Scientist: How does a helical minibinder grip a surface that mixes aromatic rings, charged side chains and loop backbone? The target is a PadR family transcriptional regulator from Actinophytocola sp.

Target sequence: MQEEKPLRITRAVVLVAQALLDKADERQWGYDVAQRAGVSSNALYQVLGRFYERGYLADGWEDVDPAEKRPPRRYYTITPDGLARLGAILAHARQDRRFAGLNLNPGLAQ

Starting binder: NKELEIMEETLDIMLTELAILAMRVDFAAVKIAELLDQGEYDSPALKFYIKAFYFYRGKFKKLRAEFEKRKAEYEEKKAQ

This is the structural model for those sequences.
């Protein structure tokens, strides 16, 4: 039987999880998520990498028209497992005194 | 187990490097978009950021492939 190391739950993890769930049914781009979460880019990309490694997120690259000269941007989507796991992170954070100073909302999917 | 701990540390370092590369790729893409929105279709800055974008994207894809390979080896060894 294999055991995964527990994900360390920090303020950045909680804020990024909330930001992702706010647009759970959409493709999302890292810089936009960082702004909604209110975290630094460095913290954002470290958290996204962990979520991807855990299978909570999938990523891809935009299909772009070569004539438009814009490069394909990397996007993220929440996987079915990620929806449950990110939701659980927020549910626990709402009850955790370490995060009492955060203004966490339940979102529409709650 | 010291061997598994070394493998975990290696994977953690690679995740940090992947995060930095992802950030650099996305930063370049944002700069390209800003320049194009401003009408800068053939400037030295645009050429620089296009080169940076593909350079870091290449490094990201290569490192991610190596990470996935090493992660699979770690999980296999951990299960023994």
């Amino acid at each position: 039987m294999q055991e995964e190391k527990p994900l360390r739950i920090t303020r950045a993890v909680v804020l990024v999880a909330q930001a992702l769930l706010d647009k759970a049914d959409e493709r999302q781009w890292g810089y936009d998520v960082a702004q909604r979460a209110g975290v630094s880019s460095n913290a954002l990309y470290q958290v996204l990498g962990r979520f991807y490694e855990r299978g909570y997120l999938a990523d891809g690259w935009e299909d772009v028209d070569p004539a438009e000269k814009r490069p394909p941007r990397r996007y993220y989507t929440i996987t079915p497992d990620g929806l449950a796991r990110l939701g659980a992170i927020l549910a626990h954070a709402r009850q955790d005194r370490r995060f009492a100073g955060l203004n966490l909302n339940p979102g529409l999917a709650q | 187990n010291k061997e598994l701990e070394i493998m975990e540390e290696t994977l953690d370092i690679m995740l940090t490097e992947l995060a930095i590369l992802a950030m650099r790729v996305d930063f370049a893409a944002v700069k390209i978009a800003e320049l194009l929105d401003q009408g800068e279709y053939d400037s030295p800055a645009l050429k620089f950021y296009i080169k940076a974008f593909y350079f870091y994207r290449g490094k990201f894809k290569k490192l991610r492939a190596e990470f996935e390979k090493r992660k699979a080896e770690y999980e296999e060894k951990k299960a023994q």

Colleague: It has to cover the rings while giving polar groups suitable partners. Every structure and change in binding here is a computational prediction, with nothing measured. Substitutions are always in the binder, and each candidate builds on the incumbent, the best design so far.

Scientist: Take V30R, K71D and E75K. Val30 rests on target Tyr31, Lys71 forms a salt bridge with target Glu53, and Glu75 grazes target Gln2.

Colleague: That candidate ranks far worse. None of the new side chains holds a steady contact, and the binder shifts. Losing both the ring contact and the charge pair probably contributes.

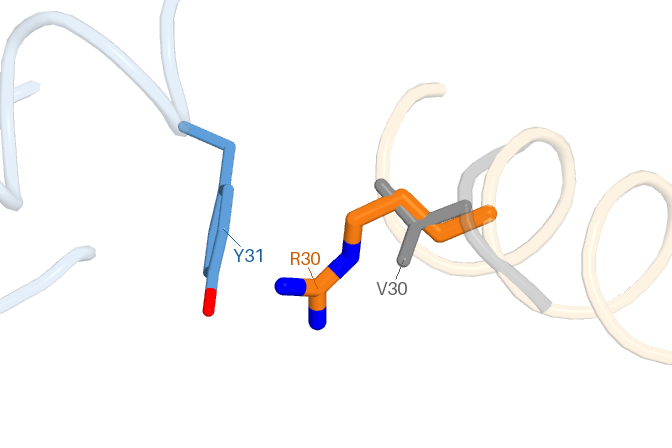
V30R beside target Tyr31, with the old side chain gray, the new one orange and target residues blue. In every panel, a dashed line is a polar contact in that particular model; a bond that most other predictions lack is treated as absent in the text.

Scientist: What about L15Y, F60E and R64Q? Leu15 lies against target Arg50 and Glu53, and Phe60 against target Trp61 and Arg74. Arg64 hydrogen-bonds to target Tyr52 and pairs with target Asp59.

Colleague: It is predicted to bind far worse, with no reliable placement. Glutamine cannot keep the salt bridge, and tyrosine may crowd the target helix, but the effects are inseparable.

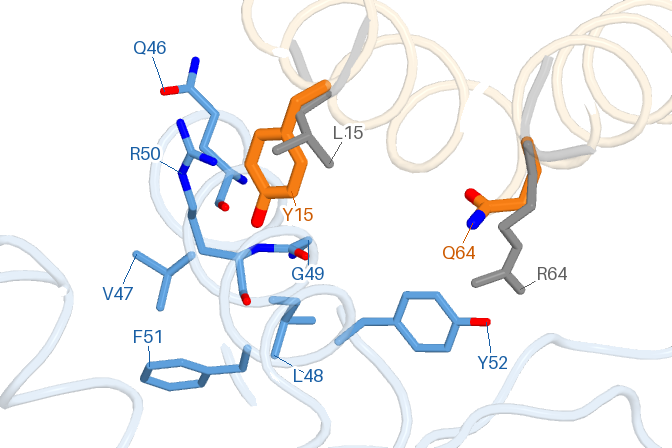
L15Y and R64Q, overlaid on the incumbent's pose, near target Gly49, Arg50 and Tyr52.

Scientist: And T10I with F53Y? Thr10 has no steady contact, while Phe53 sits on target Pro71 and Pro72.

Colleague: This ranks better and becomes the incumbent. Tyr53 keeps both prolines, reaches target Trp61 and hydrogen-bonds to the Pro72 backbone. The hydroxyl plausibly anchors the loop, though Ile10 could help indirectly.

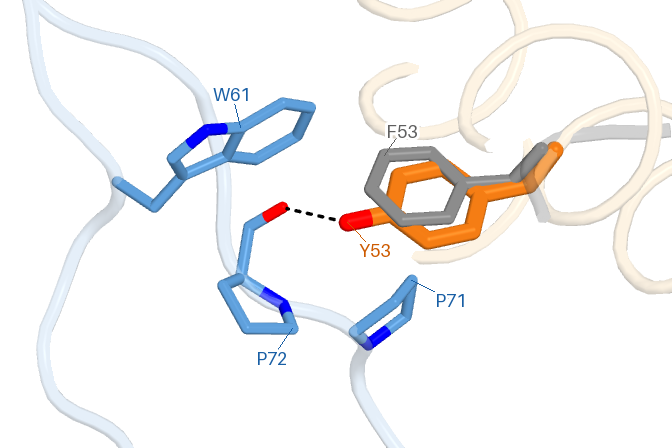
F53Y with target Trp61, Pro71 and Pro72.

Scientist: Now A22V and K71E. Ala22 sits against target Tyr45, and Lys71 pairs with target Glu53.

Colleague: The pair is computed to be strongly unfavorable. Glu71 faces a like charge, which probably repels. Val22 touches target Arg74 as well as Tyr45, and may be too bulky.

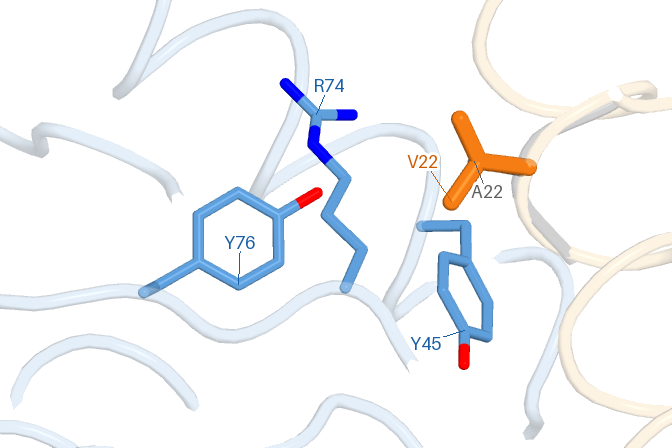
A22V among target Tyr45, Arg74 and Tyr76.

Scientist: How about A22M, Y53K and R64K? Those positions meet the target's Tyr45, proline loop and Tyr52–Asp59 patch, respectively.

Colleague: The candidate ranks far worse and lacks a dependable pose. Possible causes are crowding by methionine, the missing ring at 53, and lysine's poorer hydrogen-bonding reach compared with arginine.

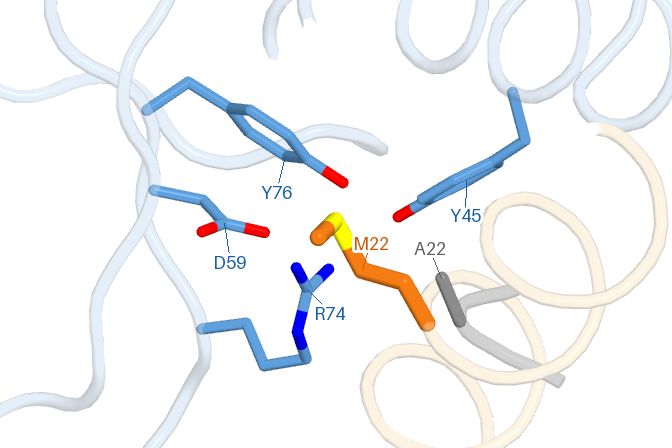
A22M, overlaid on the incumbent's pose, near target Tyr45, Arg74 and Tyr76.

Scientist: Consider E5D, L36K and F67W. Glu5 has no steady partner, Leu36 leans on target Lys69 and Arg70, and Phe67 only brushes target Glu53.

Colleague: Predicted binding is better, so all three enter the incumbent. Lys36 hydrogen-bonds to the target's Lys69 backbone, and Trp67 covers target Tyr52 and Glu53. Binder Asp26 gains a bond to the target's Arg74 backbone, while binder Asp37 loses its salt bridge to target Arg70. The larger ring and new bonds may share the benefit.

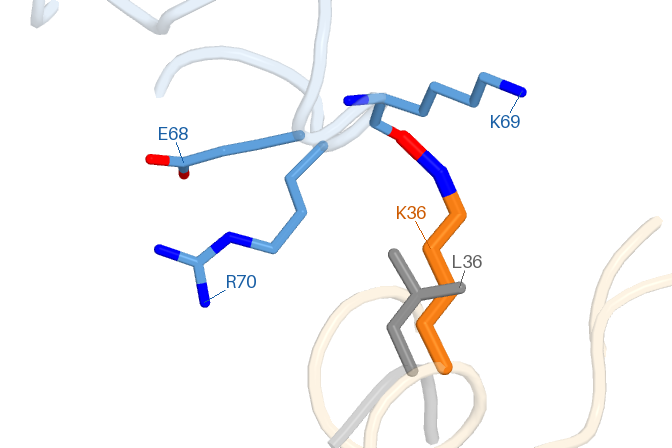
L36K beside target Glu68, Lys69 and Arg70.

Scientist: What of F27T, A33R and R64E? Phe27 touches target Tyr31, Ala33 touches target Arg70, and Arg64 holds target Tyr52 and Asp59.

Colleague: They rank far worse. Thr27 loses its contact, and Arg33 lands near target Arg70 and Arg73. Glu64 pairs with target Arg74 but faces Asp59, so repulsion likely outweighs the new bridge.

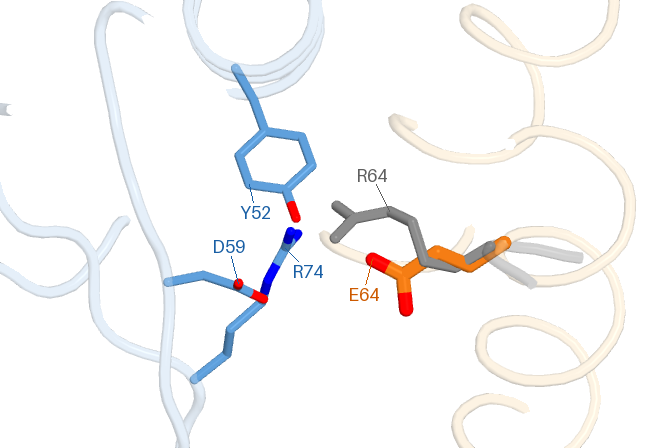
R64E among target Tyr52, Asp59 and Arg74.

Scientist: Suppose R57A, F60R and R64D. Arg57 and Phe60 both lie on target Trp61, and Arg64 pairs with target Asp59.

Colleague: Binding is predicted to be far worse, and no trustworthy pose emerges. The set probably uncovers the tryptophan and puts acid against acid.

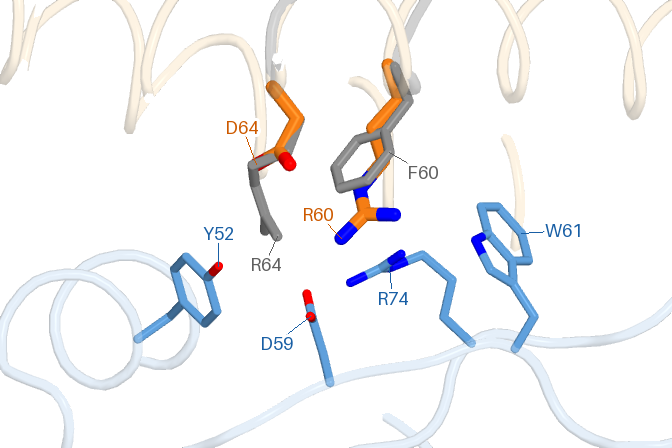
F60R and R64D, overlaid on the incumbent's pose, with target Tyr52, Asp59, Trp61 and Arg74.

Scientist: Then L15V and Y53H? Leu15 spans target Gly49, Arg50 and Glu53, while Tyr53 holds the target's proline loop.

Colleague: That ranks worse. Val15 no longer reaches Arg50. His53 keeps the backbone bond but lies only on Pro71, so both smaller side chains seem to cover too little.

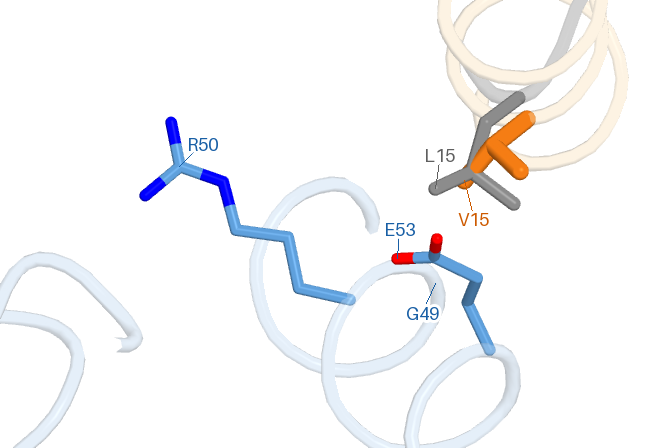
L15V against target Gly49, Arg50 and Glu53.

Scientist: And Y53F with K78Q? Tyr53 bonds to the target's Pro72 backbone, and Lys78 pairs with target Glu4.

Colleague: This is computed to be unfavorable. Phe53 still covers the prolines but cannot make the hydrogen bond, and Gln78 loses the salt bridge. Either could matter.

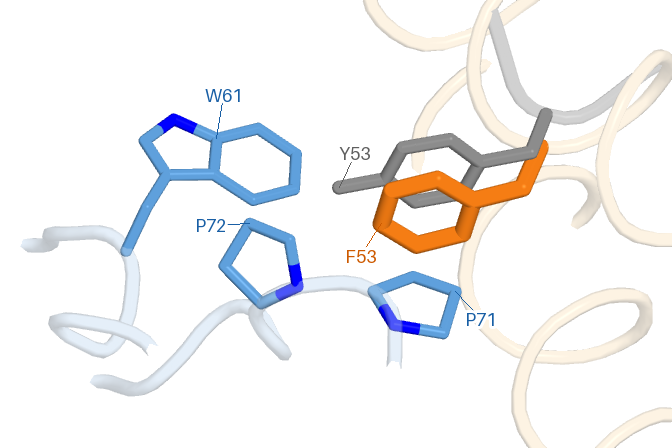
Y53F with target Trp61, Pro71 and Pro72.

Scientist: Take F27L, F60D and E75V. Phe27 meets target Tyr31, Phe60 meets target Trp61 and Arg74, and Glu75 has no steady partner.

Colleague: The candidate ranks about the same, so the incumbent stays. Leu27 still touches Tyr31, and Asp60 forms a salt bridge with Arg74, perhaps offsetting the lost ring contact.

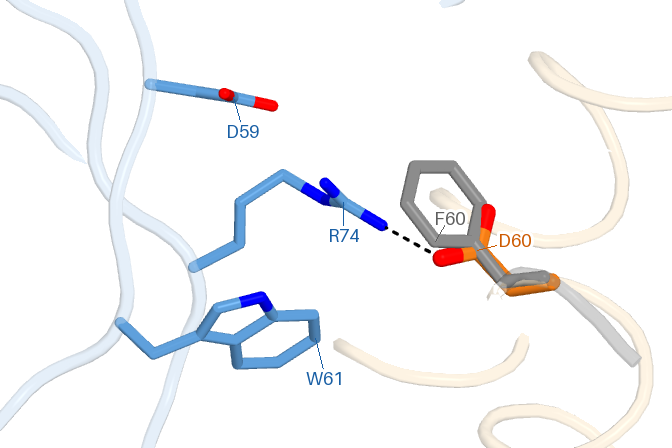
F60D near target Asp59, Trp61 and Arg74.

Scientist: What about T16Q and D26Y? Thr16 skims target Gln46. Asp26 nestles against target Tyr31 and Tyr45, hydrogen-bonding to Tyr45 and the Arg74 backbone.

Colleague: It is predicted to bind far worse, with no settled placement. A bulky ring probably cannot reproduce the small carboxylate's bonds.

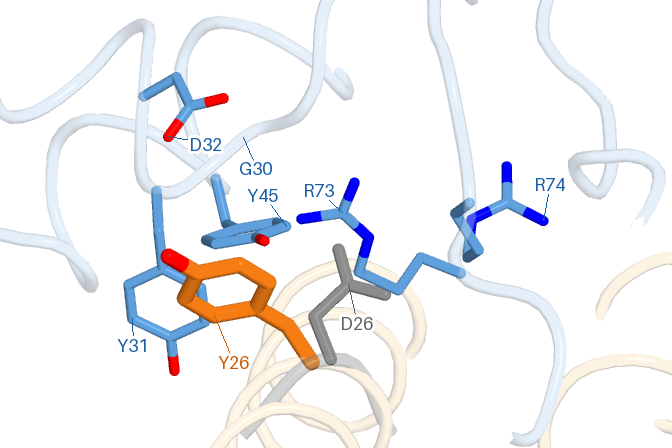
D26Y, overlaid on the incumbent's pose, among target Tyr31, Tyr45, Arg73 and Arg74.

Scientist: And D26G with R57A, changing that same aspartate and the arginine lying on target Trp61?

Colleague: They rank far worse, without a reliable pose. Glycine adds no bulk, so the missing hydrogen bonds may be the common problem, although it can also loosen the helix and Ala57 offers less surface.

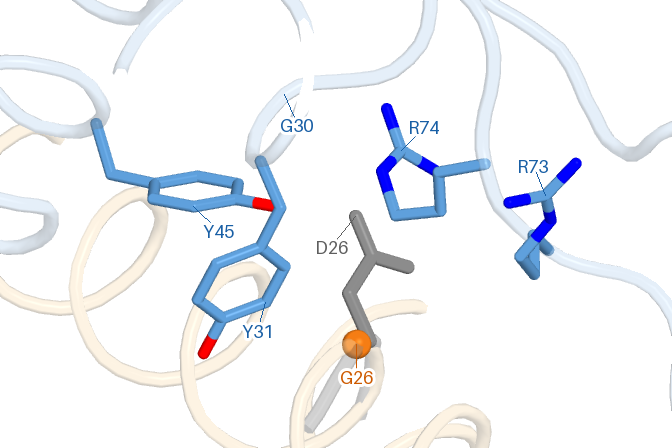
D26G, overlaid on the incumbent's pose, near target Tyr31, Tyr45 and Arg74.

Scientist: Now T16E and Y53F. Thr16 is at the edge of target Gln46, and Tyr53 bonds to the target's Pro72 backbone.

Colleague: Predicted binding is worse. Glu16 still only grazes Gln46, while Phe53 loses the bond. Both candidates restoring phenylalanine fall behind, which supports a role for the hydroxyl without isolating it.

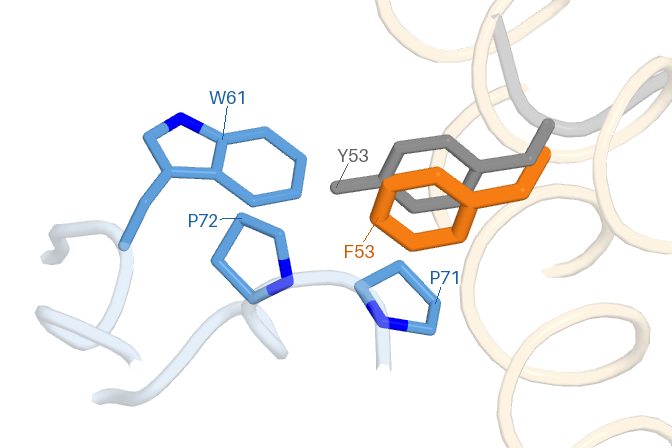
Y53F beside target Trp61, Pro71 and Pro72.

Scientist: Consider A22F and D26F. Both original residues touch target Tyr45, and Asp26 also hydrogen-bonds to it.

Colleague: This is computed to be strongly unfavorable, and the pose is uncertain. The rings likely overfill a close-fitting area while removing its polar anchor.

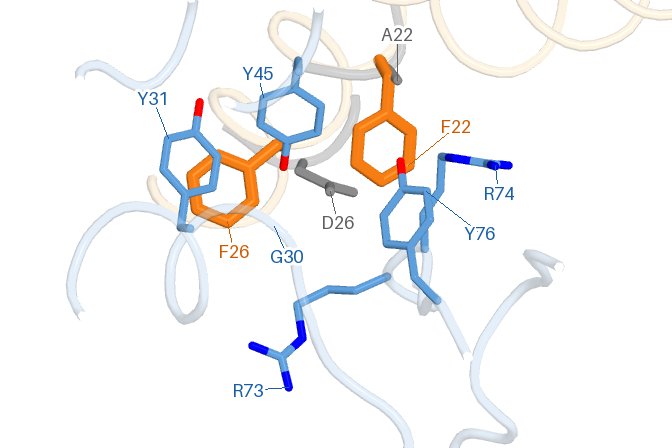
A22F and D26F, overlaid on the incumbent's pose, near target Tyr31, Tyr45 and Arg74.

Scientist: How about F60L, E68Q and A79V? Phe60 covers target Trp61 and Arg74, Glu68 hydrogen-bonds to target Tyr52, and Ala79 has no steady contact.

Colleague: The candidate ranks far worse. Leu60 just brushes Arg74, and Gln68 scarcely reaches Tyr52. Unlike aspartate, leucine offers no charge pair to make up for the ring, which may explain part of the drop.

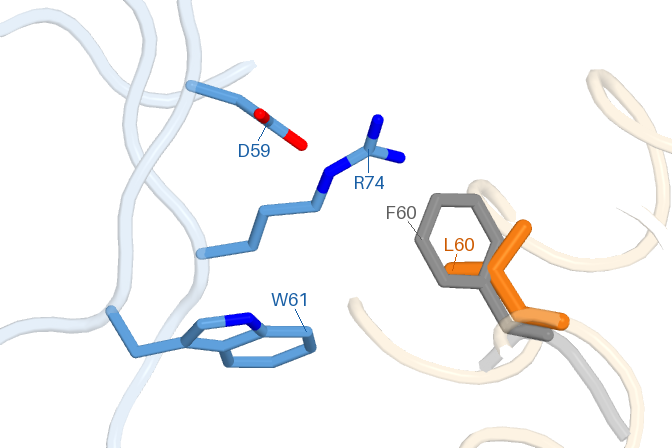
F60L near target Asp59, Trp61 and Arg74.

Scientist: And A22V with F60N, where alanine meets target Tyr45 and phenylalanine meets target Trp61 and Arg74?

Colleague: It is predicted to bind far worse. Val22 again reaches Arg74, and Asn60 hardly touches Trp61. Crowding at one position and thin contact at the other are plausible causes.

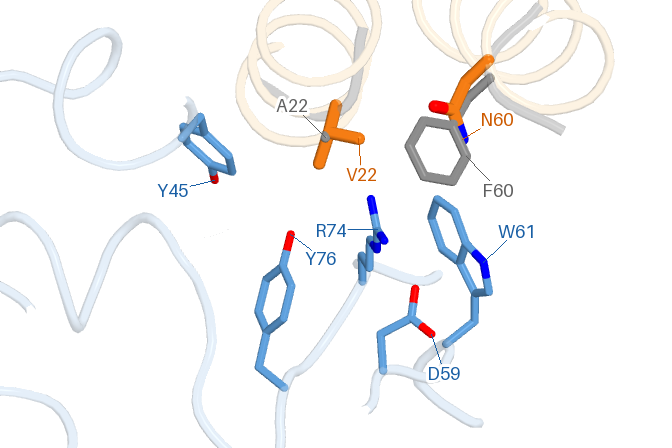
A22V and F60N among target Tyr45, Trp61 and Arg74.

Scientist: Which design comes out best overall?

Colleague: The one carrying E5D, T10I, L36K, F53Y and F67W, which ranks better than the start and has a confidently predicted interface.

Final binder: NKELDIMEEILDIMLTELAILAMRVDFAAVKIAELKDQGEYDSPALKFYIKAYYFYRGKFKKLRAEWEKRKAEYEEKKAQ

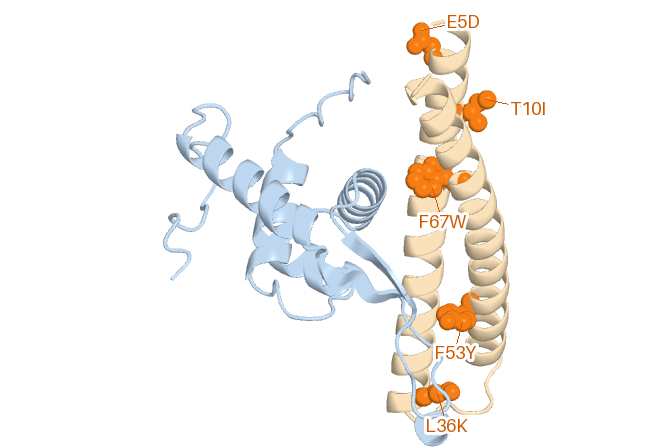
The final complex, with the target pale blue, the binder pale orange and side chains that differ from the start as orange spheres.

Scientist: So what does this target want from a binder?

Colleague: On the binder's first helix, the predictions favor leucine at 15, small alanine at 22 against target Tyr45, and aspartate at 26 for hydrogen bonds. On the second, they favor tyrosine at 53 on the target's proline loop, arginine at 64 by target Tyr52 and Asp59, and lysine at 71 opposite target Glu53. Position 60 suits phenylalanine on target Trp61, though aspartate paired with target Arg74 appears tolerable. Lysine at 36 and tryptophan at 67 are favored as part of a set.

Since substitutions come in groups, these assignments are inferences. The predictions argue against bulk at 22, replacing the aspartate at 26, acids at 64 or 71, and side chains at 60 that neither cover the target's ring nor pair with its arginine.